Tuning a nanobody against a RelE/StbE family toxin

The target is an mRNA interferase toxin of the RelE/StbE family, part of a type II toxin-antitoxin system from Eggerthellaceae. The binding site is a mostly helical surface near its N-terminus, where hydrophobic side chains lie among asparagines and lysines.

Target sequence: MEPLPSFVRDVKRLLKRHADIAKLNTVVNLIAENTTASTKTLEQRHNMHVLKGPWKGHRECHVCNAGDWLLIWVVDHGVAYLERTGSHDELFR

The binder is a nanobody of 115 residues, which starts as: QVQLQESGGGLVQAGGSLRLSCAVSGIPFSGYVMYWYRQAPGKQRELVAIILKGNIRAYADSAKGRFTISRDNTKNTVYLQMDNLKPEDTAVYYCNASDEDGSYWGQGTQVTVSS

The two are predicted to dock like this:
Amino acid sequence: MEPLPSFVRDVKRLLKRHADIAKLNTVVNLIAENTTASTKTLEQRHNMHVLKGPWKGHRECHVCNAGDWLLIWVVDHGVAYLERTGSHDELFR
Amino acid sequence: QVQLQESGGGLVQAGGSLRLSCAVSGIPFSGYVMYWYRQAPGKQRELVAIILKGNIRAYADSAKGRFTISRDNTKNTVYLQMDNLKPEDTAVYYCNASDEDGSYWGQGTQVTVSS
Repeated sequence: MEPLPSFVRDVKRLLKRHADIAKLNTVVNLIAENTTASTKTLEQRHNMHVLKGPWKGHRECHVCNAGDWLLIWVVDHGVAYLERTGSHDELFR
Repeated sequence: QVQLQESGGGLVQAGGSLRLSCAVSGIPFSGYVMYWYRQAPGKQRELVAIILKGNIRAYADSAKGRFTISRDNTKNTVYLQMDNLKPEDTAVYYCNASDEDGSYWGQGTQVTVSS
């Protein structure tokens, strides 16, 4: 699993806003585990799905059920590349 | 029983380096967010650095470019490499381990940077 520079910048921004980084880390752990059970949890508890359009083939999930907090990543040759995290407006505008 | 034990503090001259260690026991270390905080006398405790799963790191502006956080999961230890130290870095440094359910603090290690 590899965090991209864009993901690191987003995390720094979230830290300045006092976001609950423990919630983010829970999702990062599930992505890193990459088991049938962890994928099921991402789907059921975090609304994971595959994106279309400019982000075709990339995955998105919700960090928590309340609020507007997303994580976007792509899997390439068995490695998960963490790309972005933040609000819909920050990631898609 | 959870224990976080900082070490590696001490007295160092400005421009020098120190490596802090925080040995962690009693929790599943690799699943926790690890933090370094510091607190100077009469000041509020402030974040210095954070490390998440997968070596995702972030730093306070005061630490950027000079400090490096790292972890060794085989030793259940988080480190803070501090380079080009300045008198304003003088503080008690604390490690913290957090997940969604709670957090744990070490007792701290003193770092003193003389001019």

All structures and binding outcomes here come from computation, not measurement. Residues are numbered sequentially along each chain, without an antibody numbering scheme.

In the starting model, the nanobody's CDR2 loop covers hydrophobic target residues, including Phe7, Leu15, Ile21 and Val28, while its CDR1 backbone hydrogen-bonds to the target's Asn25 and Asn29. Each candidate is made from the parent sequence, meaning the best design so far, and compared with it.

What does leucine in place of Ser30 do? This CDR1 serine only grazes the target's Asn29.

Prediction: Computed binding goes down. Leucine adds no real contact, while binder Gly31 loses its hydrogen bond to target Asn25 and binder Lys53 leaves target Val28 and Ala32. A greasy side chain here may unsettle the neighboring loops.

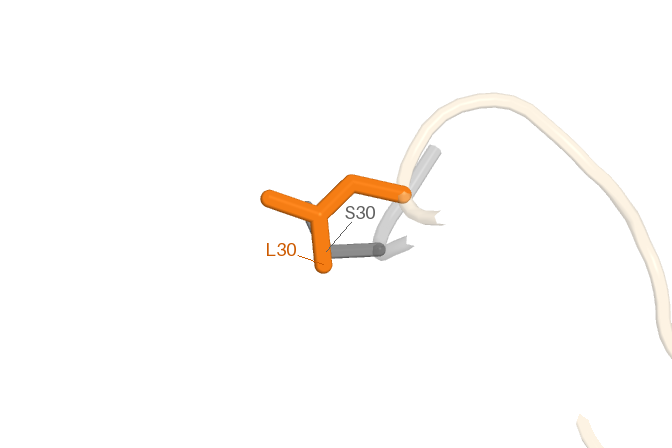
Leucine in place of Ser30, with the old side chain gray and the new one orange; target residues, blue in close-ups, are too distant to appear. These views use one predicted model apiece and draw its polar contacts as dashes; the text goes by what most predictions agree on, which may be fewer bonds.

How about aspartate in place of Ser30, putting a negative charge at the same fringe near target Asn29?

Prediction: The ranking is about level, and the parent sequence stays. Aspartate also only brushes Asn29, and a polar group probably suits this spot better than leucine.

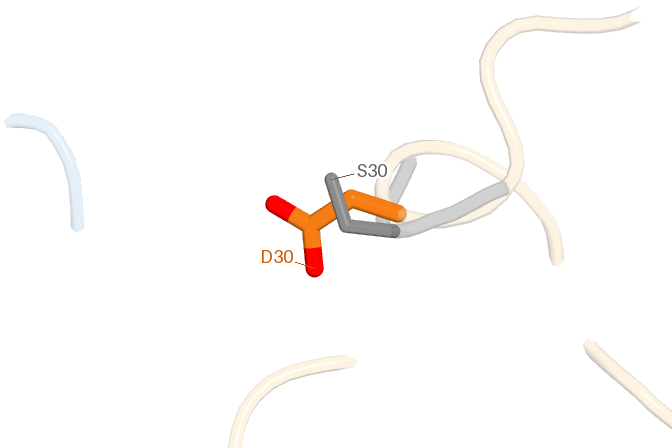
Aspartate in place of Ser30, with no target residue near enough to draw.

What follows from arginine in place of Tyr59, a CDR2 residue in faint contact with the target's Lys12?

Prediction: The candidate ranks far lower, with no reliable model of the complex. Arginine may repel Lys12, or the tyrosine may support the nanobody's own structure.

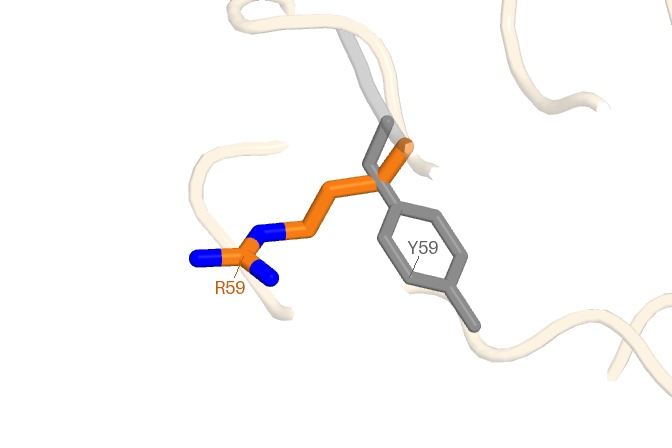
Arginine in place of Tyr59, laid onto the parent's pose, with no target residue in range.

Does threonine in place of Leu52 change things? This CDR2 leucine rests against the target's Ile21, Leu24 and Asn25.

Prediction: Computed binding drops sharply, and the nanobody cannot be placed with confidence. Shorter and more polar, threonine probably covers this largely hydrophobic patch poorly.

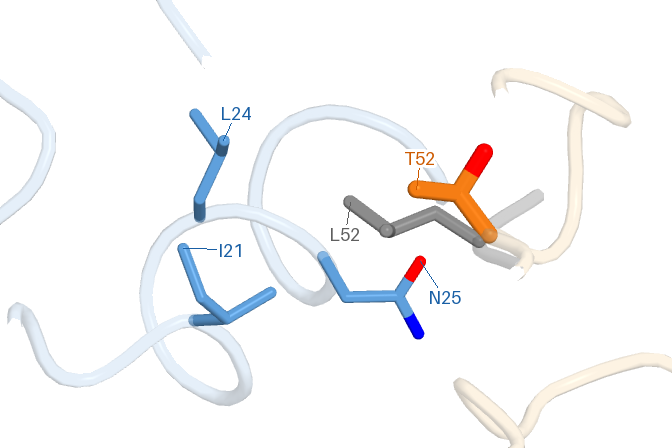
Threonine in place of Leu52, laid onto the parent's pose beside target Ile21, Leu24 and Asn25.

What about valine in place of Ile56, the CDR2 residue lying against the target's Pro3, Phe7 and Val28?

Prediction: It comes out far behind, without a dependable bound structure. Valine is just one carbon smaller, which suggests that this patch needs isoleucine's full reach.

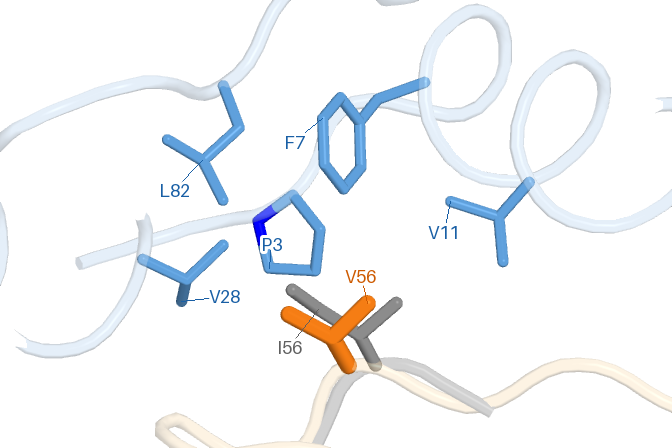
Valine in place of Ile56, with target Pro3, Phe7, Val11, Val28 and Leu82.

What happens with tyrosine in place of Gly31, aspartate in place of Gly54 and asparagine in place of Arg57? The Gly31 backbone bonds to target Asn25 and Asn29. In CDR2, Gly54 skims target Met1 and Pro3, and Arg57 skims target Val8.

Prediction: Together they rank far lower, and no convincing complex emerges. Replacing glycines could crowd the interface or strain a loop, but no single mutation can be blamed.

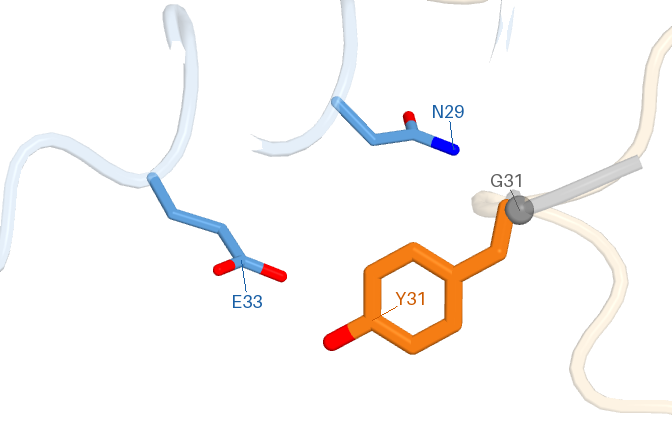
Tyrosine in place of Gly31, laid onto the parent's pose near target Asn29 and Glu33.

How does tyrosine in place of Leu52 fare, bringing a ring to where leucine meets target Ile21, Leu24 and Asn25?

Prediction: The candidate is predicted to bind far more weakly, and its placement is uncertain. Tyrosine is plausibly too bulky for a space that leucine fits.

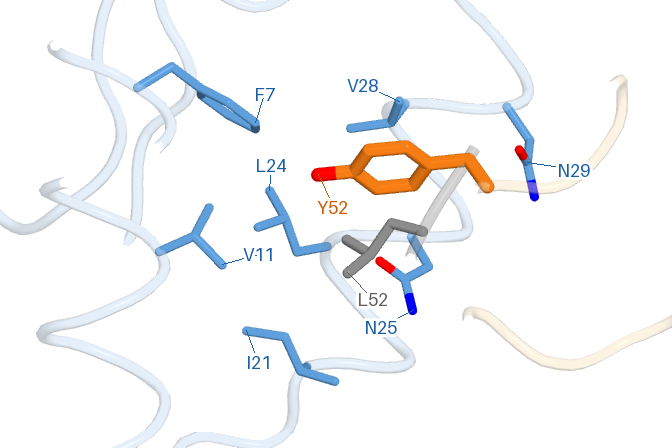
Tyrosine in place of Leu52, among target residues including Phe7, Ile21, Leu24 and Asn25.

What does threonine in place of Gly31 do, where the binder's backbone bonds to target Asn25 and Asn29?

Prediction: Computed binding goes up, and this becomes the parent sequence. Thr31 keeps those bonds and settles against Asn29, although binder Ile56 loses touch with target Val28. The gain could come from the added contact or from a loop made less flexible by replacing glycine.

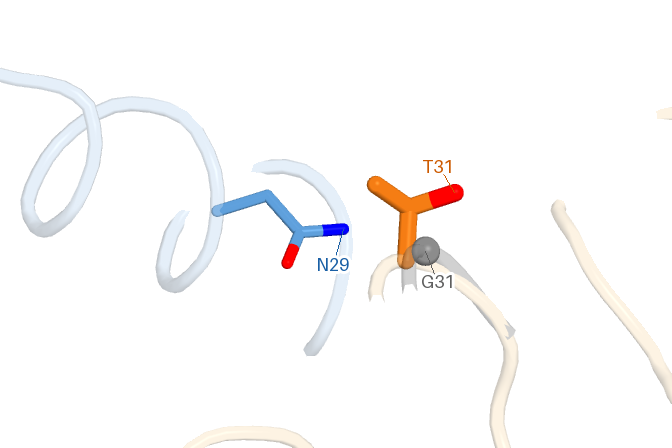
Threonine in place of Gly31, beside target Asn29.

And arginine in place of Lys53? This CDR2 lysine leans on target Val28 and Asn29, and its backbone bonds to target Asn25.

Prediction: Arginine ranks higher and is carried forward. It preserves those contacts, reaches target Ala32 and adds a hydrogen bond to Asn29. Its broad guanidinium group likely offers the helix more surface and more hydrogen bond donors for the same charge.

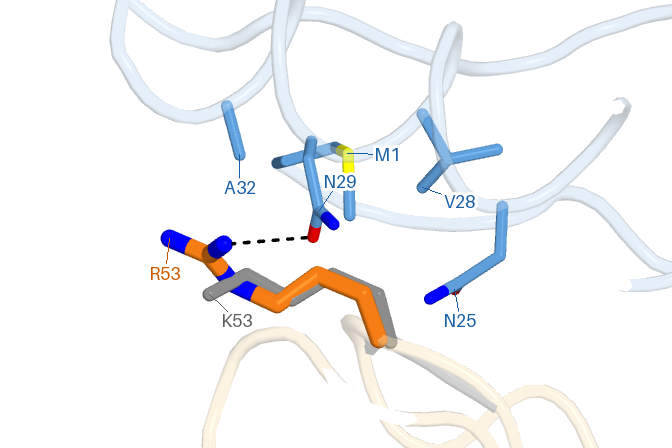
Arginine in place of Lys53, with target Met1, Asn25, Val28, Asn29 and Ala32.

What comes of glutamine in place of Glu100? This CDR3 glutamate lies against target Ala22, Lys23 and Thr26, forming a salt bridge with Lys23 and a hydrogen bond with Thr26.

Prediction: The candidate falls behind. Glutamine retains only the hydrogen bond, and binder Arg53 slips off target Val28. Since the two side chains are similar in shape, the missing negative charge is the likely cause.

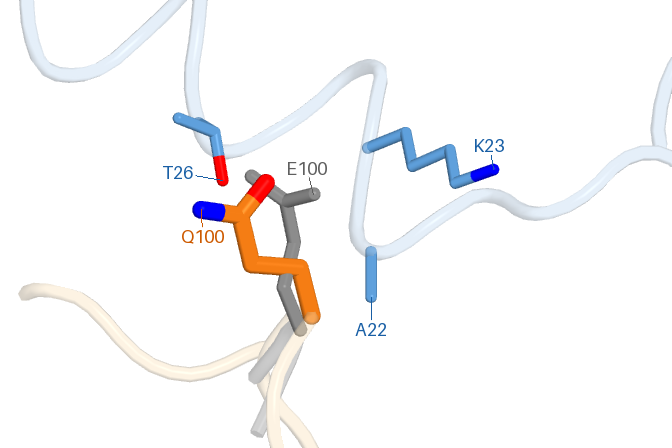
Glutamine in place of Glu100, with target Ala22, Lys23 and Thr26.

Does lysine in place of Ser30 matter, given the serine's marginal contact with target Asn29?

Prediction: This candidate is predicted to bind more tightly, so Lys30 joins the parent sequence. It hardly reaches Asn29 either, so contacts do not explain the gain. A longer-range electrostatic effect is possible, though aspartate's opposite charge carries no clear penalty.

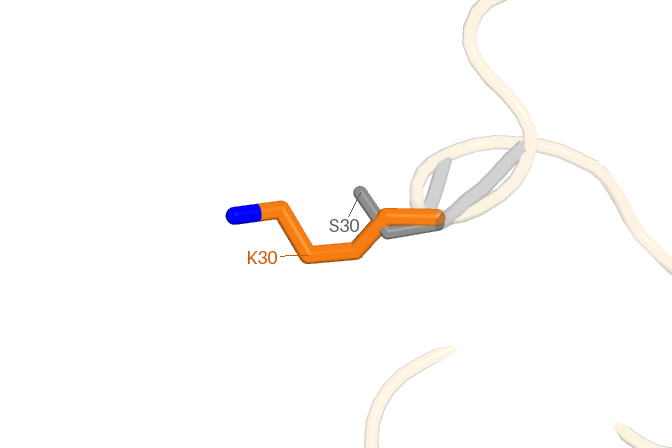
Lysine in place of Ser30, with no target residue close enough to show.

What about alanine in place of Thr31, which rests on target Asn29 and bonds through its backbone to Asn25 and Asn29?

Prediction: Computed binding is essentially unchanged, and threonine stays. Alanine keeps the backbone bonds but gives up the packing against Asn29, and binder Glu100 loses contact with target Ala22. Threonine's advantage over glycine may therefore owe more to a steadier backbone than to packing.

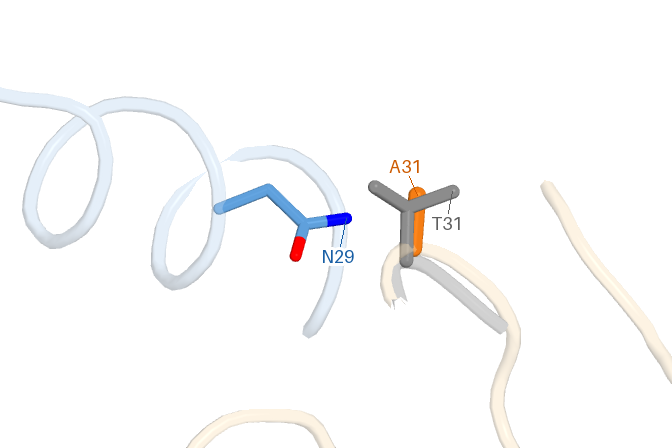
Alanine in place of Thr31, beside target Asn29.

How does proline in place of Tyr32 play out? This CDR1 tyrosine makes only glancing contact with target Asn25.

Prediction: It ranks lower. Proline grazes Asn25 too, but binder Thr31 no longer rests on target Asn29, and binder Arg53 loses its bond to Asn25 and its contact with target Val28. Proline's constrained backbone probably distorts the loop and its surroundings.

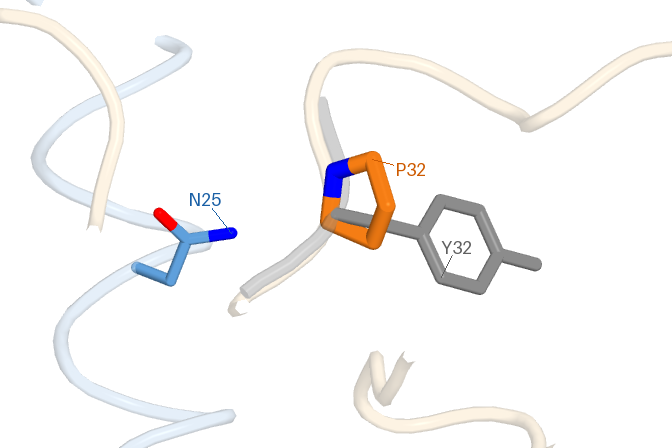
Proline in place of Tyr32, beside target Asn25.

What happens with glycine in place of Leu52, removing the side chain that meets target Ile21, Leu24 and Asn25?

Prediction: Computed binding falls steeply, leaving no trustworthy bound arrangement. The mutation presumably opens a cavity in the interface and loosens CDR2.

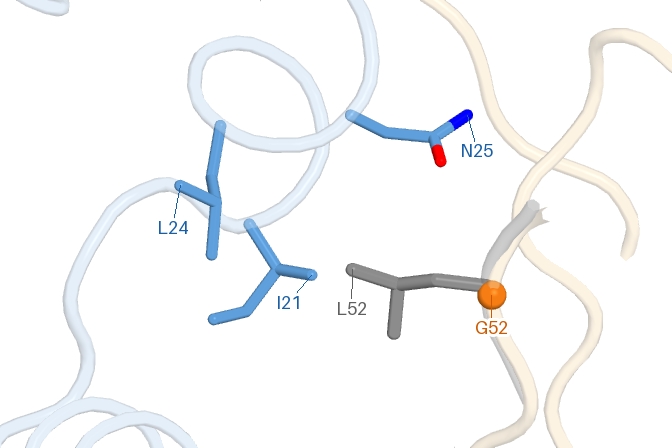
Glycine in place of Leu52, laid onto the parent's pose by target Ile21, Leu24 and Asn25.

And histidine in place of Tyr32, changing the ring that brushes target Asn25?

Prediction: The two rank about equally, so the parent sequence stands. Histidine makes the same light contact and, unlike proline, seems to preserve the loop's shape.

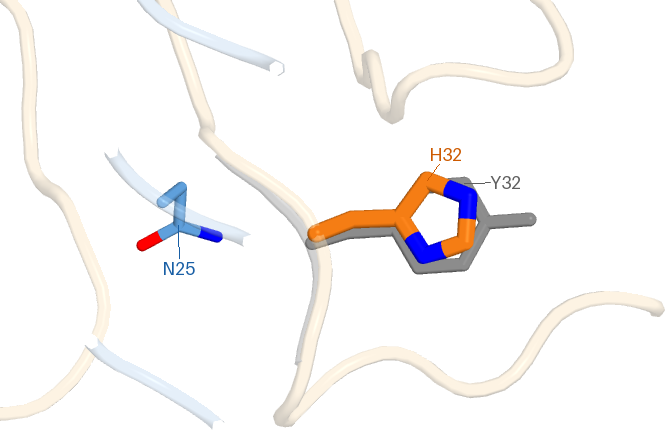
Histidine in place of Tyr32, beside target Asn25.

What about phenylalanine in place of Tyr32, tyrosine in place of Arg53 and tyrosine in place of Ile56? Tyr32 skims target Asn25. Arg53 bonds to target Asn25 and Asn29 and lies along Val28, Asn29 and Ala32, while Ile56 here contacts target Pro3, Phe7, Val11 and Val28.

Prediction: The combination comes out far behind, with no credible docked structure. Rings at binder positions 53 and 56 may overcrowd the interface, but the effects cannot be separated.

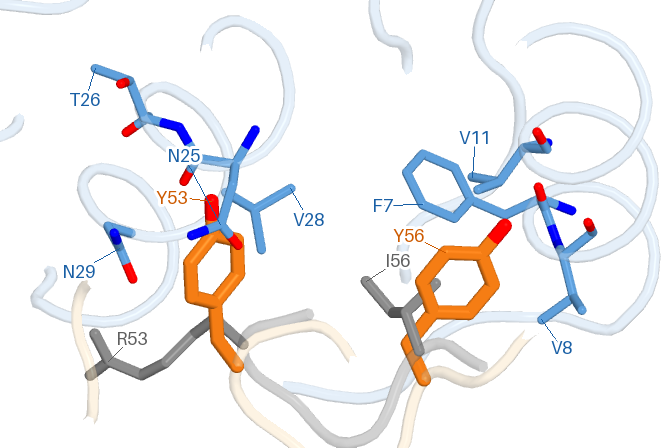
Tyrosines in place of Arg53 and Ile56, laid onto the parent's pose near target residues including Phe7, Val11, Val28 and Asn29.

What about tryptophan in place of Tyr32, serine in place of Ala58 and asparagine in place of Asp99? Each touches the target lightly: Tyr32 at Asn25, CDR2's Ala58 at Lys12 and Leu15, and CDR3's Asp99 at Ala22.

Prediction: The combination comes out ahead and becomes the parent sequence. The new residues remain peripheral, with Asn99 also brushing target Asn25. Binder Ile56 gains contact with target Leu82, and binder Asp61 forms a salt bridge with target Lys12. Meanwhile, binder Leu52 loses target Leu24, and binder Arg53 loses its Asn25 bond and its contact with target Val28. A small shift in seating may be responsible, and no one mutation can take the credit.

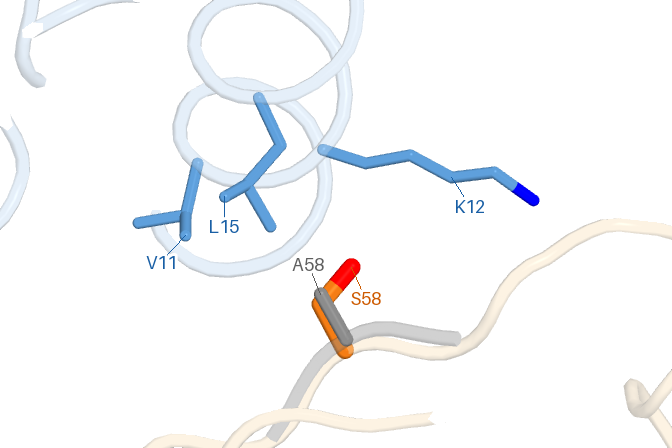
Serine in place of Ala58, with target Val11, Lys12 and Leu15.

What does serine in place of Leu52 do, now that the leucine sits against target Ile21 and Asn25?

Prediction: The candidate ranks far lower, and its position on the target is unresolved. Like threonine, serine is probably too small and polar for this patch.

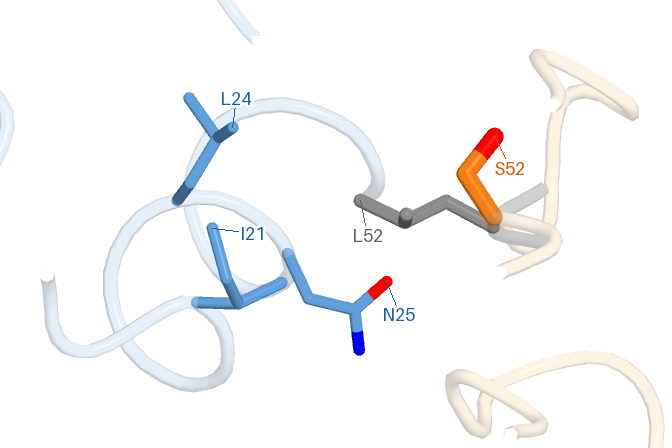
Serine in place of Leu52, laid onto the parent's pose by target Ile21, Leu24 and Asn25.

The best design overall carries Lys30, Thr31, Trp32, Arg53, Ser58 and Asn99. It ranks far higher than the starting nanobody in the prediction, and its interface is modelled with confidence.

Final sequence: QVQLQESGGGLVQAGGSLRLSCAVSGIPFKTWVMYWYRQAPGKQRELVAIILRGNIRSYADSAKGRFTISRDNTKNTVYLQMDNLKPEDTAVYYCNASNEDGSYWGQGTQVTVSS

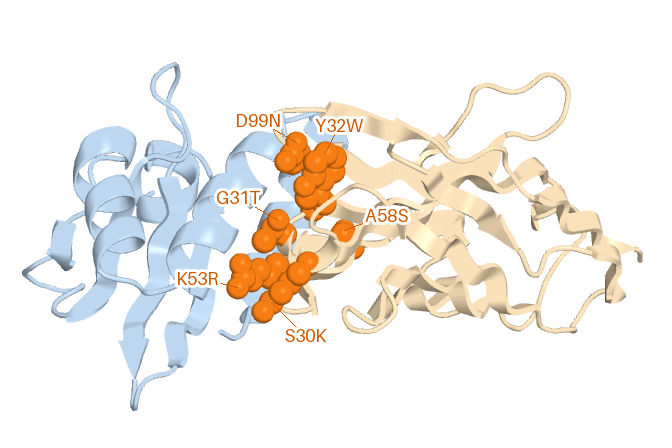
The whole final complex, with the target pale blue, the binder pale orange and the side chains that differ from the start as orange spheres.

Against this target, the predictions favor a closely fitted aliphatic center. Binder Leu52 sits on target Ile21 and Asn25, and binder Ile56 on target Pro3, Phe7, Val28 and Leu82. The binder's Val33, Leu47 and Ile50, untested here, extend that cover across target Leu15 and Ile21.

Around the center, they favor polar partners. A small residue such as threonine or alanine suits binder position 31, whose backbone bonds to target Asn25 and Asn29. Arginine suits position 53, bonding to Asn29 and, in the final model, forming a salt bridge with target Glu33. Acidic residues meet the target's lysines: binder Glu100 pairs with Lys23, and the untested framework residue Asp61 with Lys12 and Lys16. At the binder's rim, lysine does best of the residues tried at position 30, and position 32 accepts several aromatic rings.

The predictions argue against smaller, polar or bulky aromatic replacements for the binder's Leu52, and against shortening Ile56 or neutralizing Glu100. They also disfavor leucine at position 30, proline at 32 and arginine at 59, so even residues with little target contact need care.